Side-chain substitutions in an antibody Fv against a Noviherbaspirillum DUF2158 protein

The target, a DUF2158 domain-containing protein from Noviherbaspirillum, or possibly one domain of it: MASVITHHSVRIVTLEPGDTVATQGLPGDIILEDIGRGWITHFIDEDGTVESYEDPFDTYNKALGSAKAAAEYQASGE

The starting Fv: VH: EVQLQQSGAELVRPGASVKLSCTASGFSSSSRGMHWVKQRPEQGLEWIGRIDLYSGETRYAPKFQDKATITADTSSNTAYLQLSSLTSEDTAVYYCTRYAMINFIIDVYWGQGTTLTVSS VL: DIQMTQTTSSLSASLGDRVTISCRASQDISNGLNWYQQKPDGTVKLLIYYALLLASGVPSRFSGSGSGTDYSLTISNLEQEDIATYFCQQYDSLPRTFGGGTKLEIK

Structure prediction before any mutation:
Amino acid sequence: MASVITHHSVRIVTLEPGDTVATQGLPGDIILEDIGRGWITHFIDEDGTVESYEDPFDTYNKALGSAKAAAEYQASGE
Amino acid sequence: EVQLQQSGAELVRPGASVKLSCTASGFSSSSRGMHWVKQRPEQGLEWIGRIDLYSGETRYAPKFQDKATITADTSSNTAYLQLSSLTSEDTAVYYCTRYAMINFIIDVYWGQGTTLTVSS
Amino acid sequence: DIQMTQTTSSLSASLGDRVTISCRASQDISNGLNWYQQKPDGTVKLLIYYALLLASGVPSRFSGSGSGTDYSLTISNLEQEDIATYFCQQYDSLPRTFGGGTKLEIK
């Protein structure tokens, strides 16, 4: 049930209630999760390791913008 | 410490070529692109193009495709901007720029600028 | 090419004021917009990315807003160090393009 967009060849996945990073994420994904007090981001590297930005964004649009900027950060060669 | 250091000011004659450099230090290898920007007082800021420092792939703004050549030396983390057939219109300050991500927050770093003066 | 327009080329304000600088794109850029500050000595730093987000180390008195084609930078509680020229830049499509800049002076 997660929604997925692709920005500069990076999947940005928005979790819905009941979704998890483990069930919805693929290597290279950026994952957006609503934790009730805001939106956090998870980054999945090539080997499947997850790193998370633990300071929540107060709106979805800010979290999405951060994810898009991160995708652009990586995109110049891919 | 993240830094972009550009080569020094250049005074050159019309018709010549010049090669400007930008050396990066402290950036993650995930930050691949180096961009070049031209600034003139009356024309403002213009994006010239970019290079992927690791693959060498380049993209140029259409107006600079026949003027500029962007190259890189991956062993020294240095990008170069070569400008050919110089005219007075090439007199400007040239900046390199590069994205960084620090604590998952994006920043864009700019070099100090290189002044190019084309004069007879 | 996407044209970026800052219709106000210069503006004067007093210390402590709130100022708003506008930027318009010739087509929808989907918040793919940065705001830069260029100091009189030529040094440039990023203030806002994705139209809305503060870059690292930027004071919260800077904020970005807008969507589609219309975007703004707001500086609250204006300080002396805010004397600079402010540029918008779109990065939604290539070539990346800049607004003409708005020079801010303190009267």

The site centred on a target helix running through Lys62, Gly65, Ser66, Lys68, Ala69, Ala70, Glu72 and Tyr73. Beside it lay the strand residues Phe43, Glu51 and Tyr53, and beyond it a tail ending in Gly77 and Glu78. At the start, heavy CDR-H1 and CDR-H3 gathered around Tyr73, heavy Phe104 reached the strands, and light CDR-L2 lay along the helix.

Binder residues are labelled heavy or light and numbered sequentially along each chain, not by an antibody scheme; all other residues belong to the target. Every structure and change in binding described here came from computation, not measurement.

1. Scoring heavy Arg32Thr suggested essentially unchanged binding to the target. The CDR-H1 arginine had only grazed Ser76, Gly77 and Glu78, and threonine made no lasting contact. Hydrogen bonds appeared elsewhere, from the heavy Met101 backbone to Tyr73 and from light Arg96 to the Glu78 backbone, without a net benefit. The starting design remained the running best.

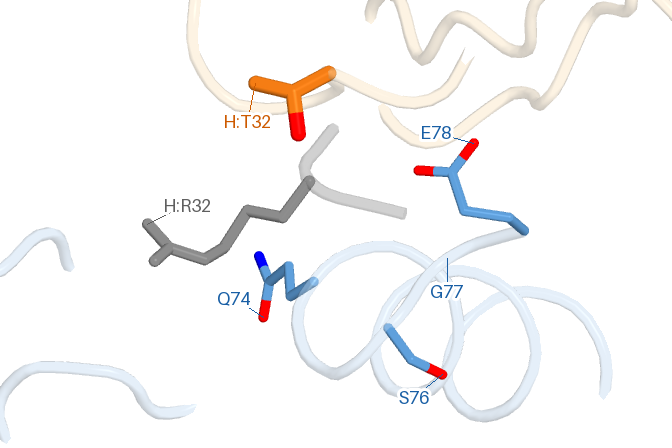
Heavy Arg32Thr near Ser76, Gly77 and Glu78, with the old side chain gray, the new one orange and target residues blue. Only one of the repeated predictions is pictured each time, with dashes for its possible hydrogen bonds; the text counts only contacts that most of the models share.

2. Where heavy Ile106Trp was made, predicted affinity slipped. The CDR-H3 isoleucine had packed against Ala69 and Tyr73, whereas the tryptophan candidate could not be placed on the target with confidence. The indole was probably too bulky for a position so close to the helix, and it was rejected.

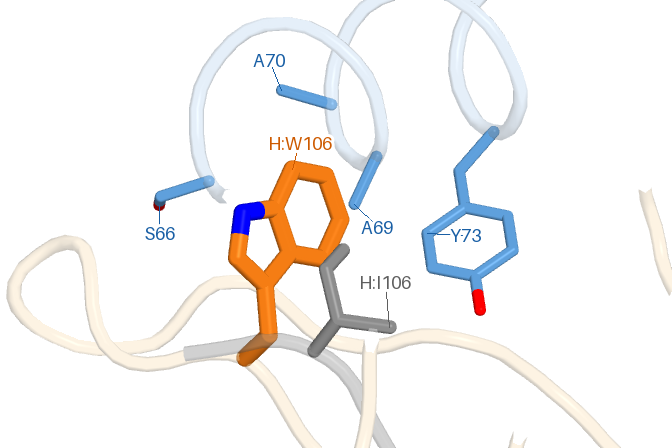
Heavy Ile106Trp beside Ala69 and Tyr73.

3. On this prediction, heavy Ser28Val with heavy Ser30Ala made binding little different. In CDR-H1, heavy position 28 lost a faint contact with Tyr73, and heavy position 30 exchanged packing on that residue for a backbone hydrogen bond. The heavy Ser29 backbone also bonded to Tyr73, and light Arg96 to the Glu78 backbone, but heavy Tyr99 left Tyr73. Neither serine hydroxyl seemed essential, and the running best stood.

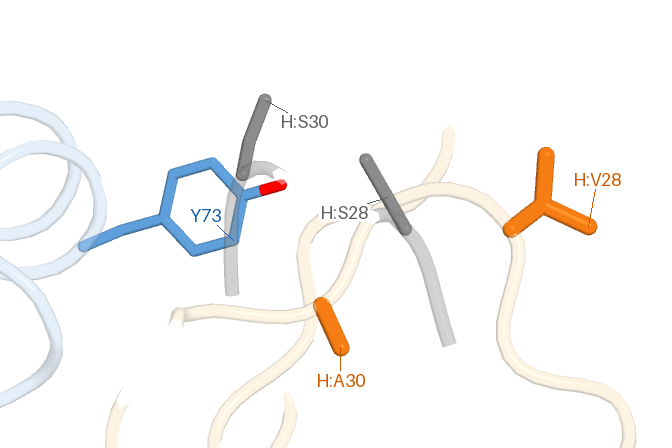
Heavy Ser28Val and Ser30Ala near Tyr73, with the old binder laid onto the new pose.

4. With heavy Asp52Gly, the modelled complex was about as stable as before. The CDR-H2 aspartate had brushed Ser76 and Gly77; glycine merely brushed Glu78, and heavy Ser31 stopped packing on Tyr73. A whole side chain could apparently be spared at this edge of the site, but the substitution offered no gain and was not kept.

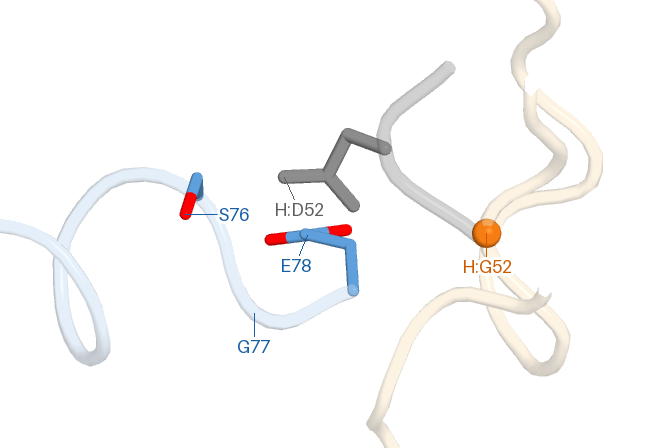
Heavy Asp52Gly near Ser76, Gly77 and Glu78.

5. In silico, heavy Asp52Asn with light Tyr91Phe hardly altered affinity. The asparagine had no persistent target contact. In CDR-L3, phenylalanine packed on Glu72 as tyrosine had, suggesting that the ring sufficed for this contact. Light Tyr50 gained a hydrogen bond to His7 and packing on Ala69, yet the candidate did not displace the running best.

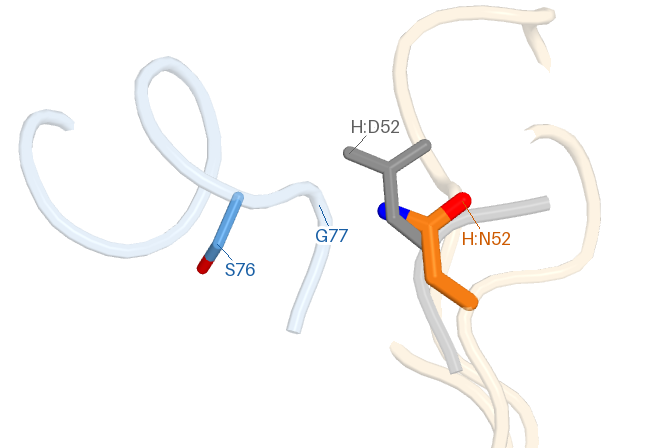
Heavy Asp52Asn near Ser76 and Gly77.

6. Scoring heavy Ile105Tyr with light Leu53Tyr suggested poorer binding. Heavy Ile105 had rested on the target's Tyr53, while light Leu53 had fitted among Phe57, Lys62, Gly65 and Ser66. With two larger rings in their place, no reliable pose emerged. Crowding was plausible, but could not be assigned to either substitution alone, and both were dropped.

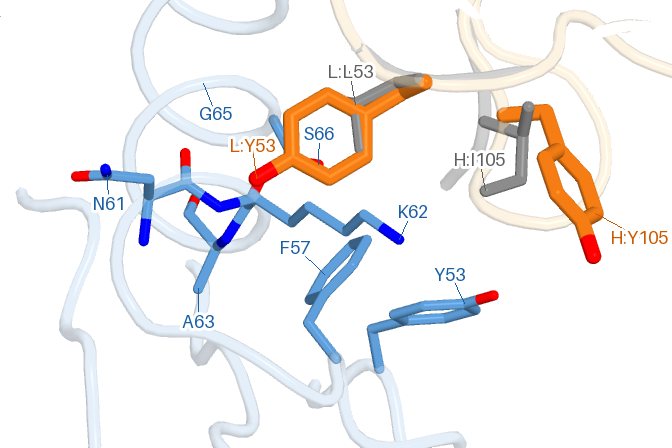
Heavy Ile105Tyr and light Leu53Tyr near the target's Tyr53, Phe57, Lys62, Gly65 and Ser66, with the variant laid onto the earlier pose.

7. Where light Leu53Asp was made, predicted affinity fell steeply. Leucine had covered Phe57 and the helix surface at Lys62, Gly65 and Ser66; with aspartate, the binding arrangement became uncertain. Burying a carboxylate costs it its water, and the nearby Lys62 apparently could not compensate. The leucine stayed.

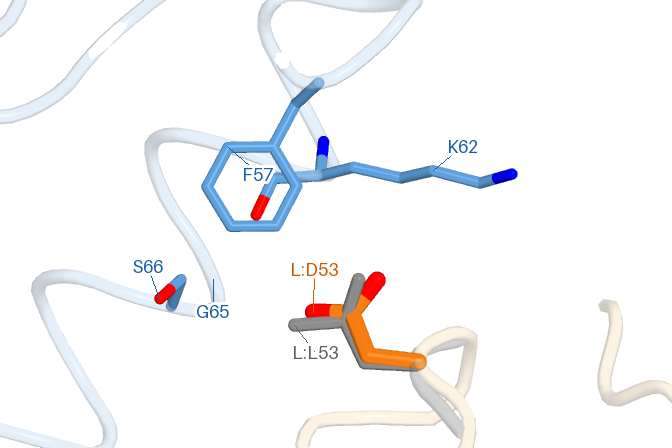
Light Leu53Asp among Phe57, Lys62, Gly65 and Ser66, with the variant laid onto the earlier pose.

8. On this prediction, heavy Tyr54Arg with light Asn31Asp made binding stronger. Neither position, in CDR-H2 and CDR-L1 respectively, held a steady contact with the target before or after. The contacts therefore did not explain the gain, and neither substitution could be credited separately. The pair was carried forward as the new running best.

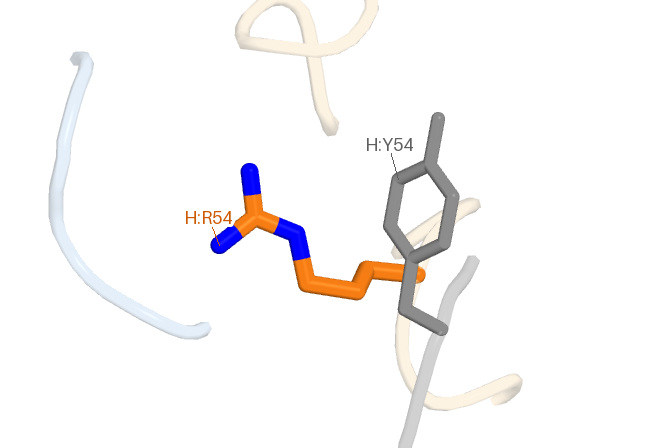
Heavy Tyr54Arg, with no target residue close enough to be drawn.

9. With light Tyr49Asn, the complex was expected to be roughly as stable as before. This framework tyrosine had packed on Ala69, which asparagine only just reached, and light Leu53 lost its contact with Phe57. The ring appeared dispensable despite its place against the helix. The running best was unchanged.

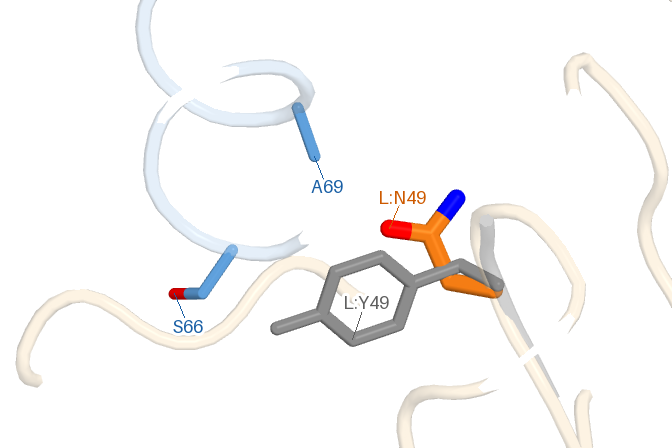
Light Tyr49Asn beside Ser66 and Ala69.

10. In silico, heavy Phe104Tyr with light Leu53Ser lowered affinity. Heavy Phe104 had lain across Phe43, Glu51, Ser52 and Tyr53. Tyrosine kept the first two contacts and hydrogen-bonded to Glu51, but lost the other two. The light-chain serine only skimmed Lys62, Gly65 and Ser66 and no longer reached Phe57. One hydrogen bond seemingly could not repay the packing lost at two places, although each substitution's share was unknown. Neither was kept.

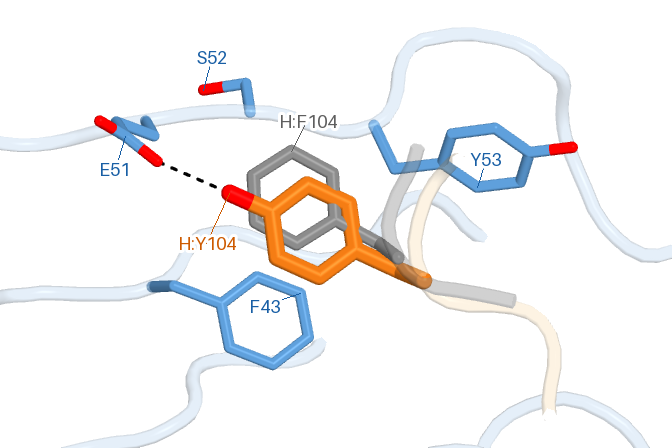
Heavy Phe104Tyr against Phe43, Glu51, Ser52 and Tyr53.

11. Scoring heavy Met101Tyr suggested much better binding. The CDR-H3 methionine had packed on Ala70 and Tyr73 and made a backbone hydrogen bond to Tyr73. Tyrosine packed on the same two residues without that bond, so new partners did not account for the gain. A broad, rigid ring may have fitted over the small alanine and against the aromatic Tyr73 better than a flexible chain. This candidate became the running best.

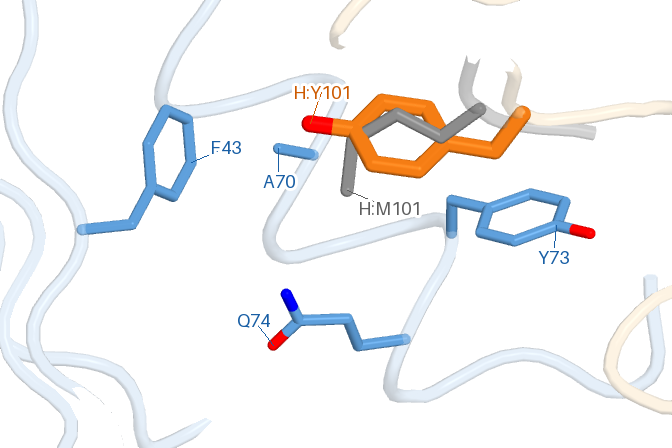
Heavy Met101Tyr beside Phe43, Ala70 and Tyr73.

12. Where light Tyr50Ser was made, predicted affinity dropped sharply. The CDR-L2 tyrosine had covered Gly65, Lys68 and Ala69 and hydrogen-bonded to Glu72. The serine candidate had no dependable pose and was discarded. Glycine and alanine leave a flat patch on a helix that a ring can cover; serine retained a hydroxyl but presumably lacked both the surface and the reach.

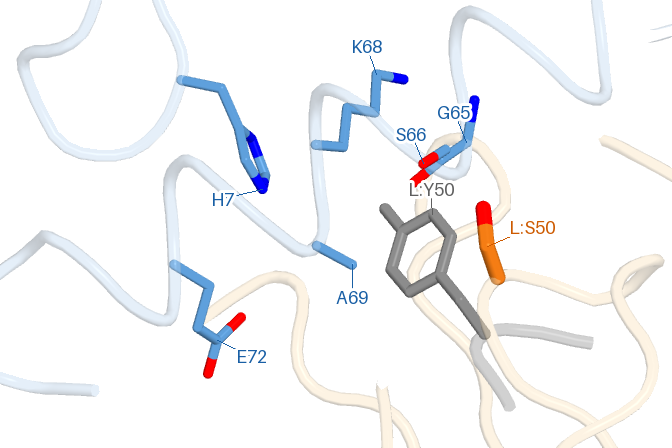
Light Tyr50Ser near Gly65, Lys68, Ala69 and Glu72.

13. On this prediction, light Leu52Trp made binding far weaker. The CDR-L2 leucine had packed on Asn61 and Lys62, whereas tryptophan lay on Lys62 and Gly65. Light Leu53 lost Lys62, and the backbone hydrogen bond between heavy Gly33 and Gly77 disappeared. Heavy Asn103 gained packing on the target's Tyr53, and the heavy Phe104 backbone bonded to Ser66. Such scattered changes suggested that the large ring had shifted the whole Fv, and it was rejected.

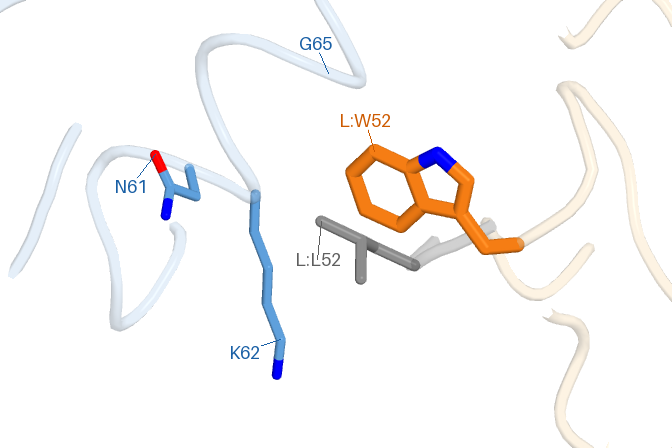
Light Leu52Trp beside Asn61, Lys62 and Gly65.

14. With light Gly32Arg, the modelled complex was more stable. The CDR-L1 glycine had made no steady contact, but arginine reached Glu72 and formed a salt bridge. Pairing with this exposed carboxylate apparently outweighed the loss of the backbone hydrogen bond between heavy Gly33 and Gly77. The substitution joined the running best.

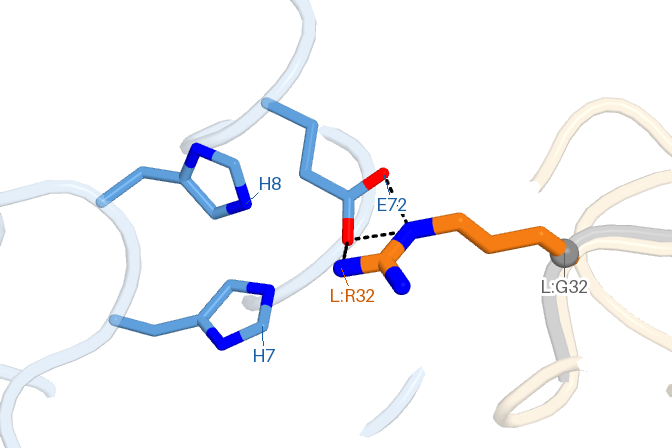
Light Gly32Arg near His7, His8 and Glu72.

15. In silico, heavy Tyr101Asn lowered affinity. Asparagine still packed on Tyr73 but no longer on Ala70, and heavy Phe104 lost contact with Ser52. Together with the earlier comparison against methionine, this suggested that the position favored a broad side chain spanning both helix residues. The tyrosine was retained.

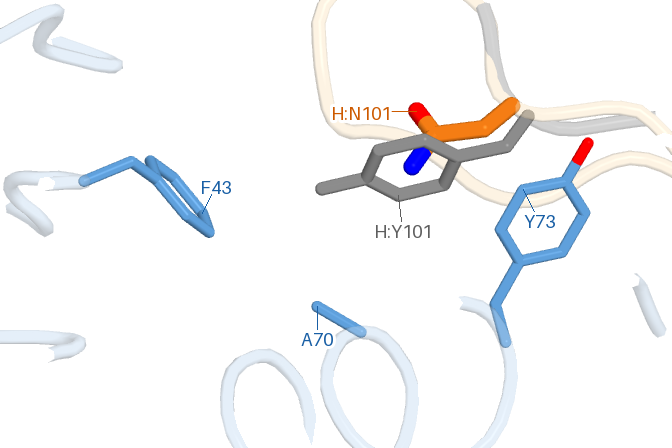
Heavy Tyr101Asn beside Phe43, Ala70 and Tyr73.

16. Scoring heavy Ile106Val suggested about the same binding. Isoleucine had packed on Tyr73 in the running best, while the shorter valine only grazed Ala69. The position thus seemed to tolerate a slight reduction in size, though not the bulk of tryptophan. The isoleucine stayed.

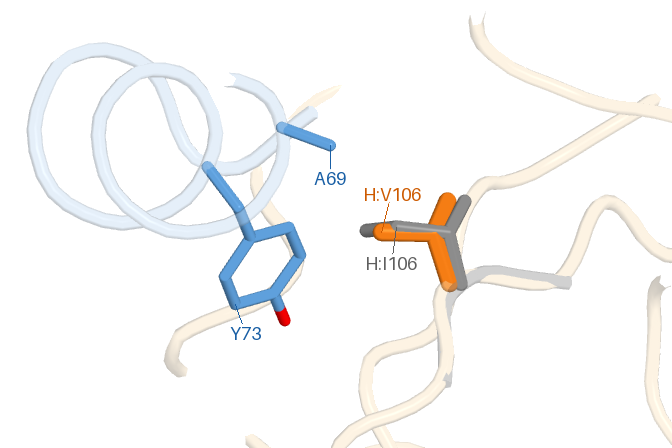
Heavy Ile106Val beside Ala69 and Tyr73.

The best design overall was candidate 14, which carried heavy Tyr54Arg and Met101Tyr with light Asn31Asp and Gly32Arg. It was predicted to bind far better than the starting Fv, through a confidently modelled interface.

Its sequence: VH: EVQLQQSGAELVRPGASVKLSCTASGFSSSSRGMHWVKQRPEQGLEWIGRIDLRSGETRYAPKFQDKATITADTSSNTAYLQLSSLTSEDTAVYYCTRYAYINFIIDVYWGQGTTLTVSS VL: DIQMTQTTSSLSASLGDRVTISCRASQDISDRLNWYQQKPDGTVKLLIYYALLLASGVPSRFSGSGSGTDYSLTISNLEQEDIATYFCQQYDSLPRTFGGGTKLEIK

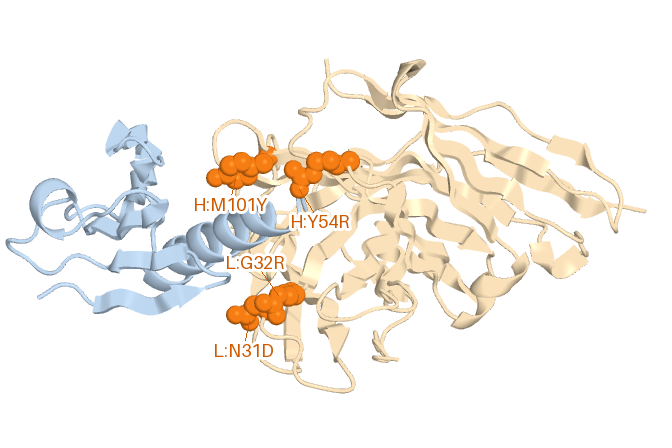
The final complex, with the target pale blue, the binder pale orange and side chains that differ from the start as orange spheres.

Against this target, the predictions favored close packing along the helix, supported by charge pairing. Aromatic rings suited two places: tyrosine at heavy 101, across Ala70 and Tyr73, and tyrosine at light 50, across Gly65, Lys68 and Ala69 with its hydroxyl on Glu72. Leucine was preferred at light 52, against Asn61 and Lys62, and at light 53, against Phe57 and the helix. A compact branched side chain sufficed at heavy 106. Heavy Phe104 covered the strands, although it was never varied alone.

Arginine at light 32 improved predicted binding, most likely by pairing with Glu72. In the final model, heavy Arg50 and light Arg96 also formed salt bridges with Glu78, and heavy His35 hydrogen-bonded to it, but these residues went untested. Heavy positions 28, 30, 32 and 52 and light positions 49 and 91 tolerated the substitutions tried, while the benefit of heavy Arg54 with light Asp31 remained unexplained.

The predictions argued against tryptophan at heavy 106 or light 52, against a buried acid at light 53, where every candidate that replaced leucine fared worse, and against small polar residues in place of the tyrosines at heavy 101 and light 50.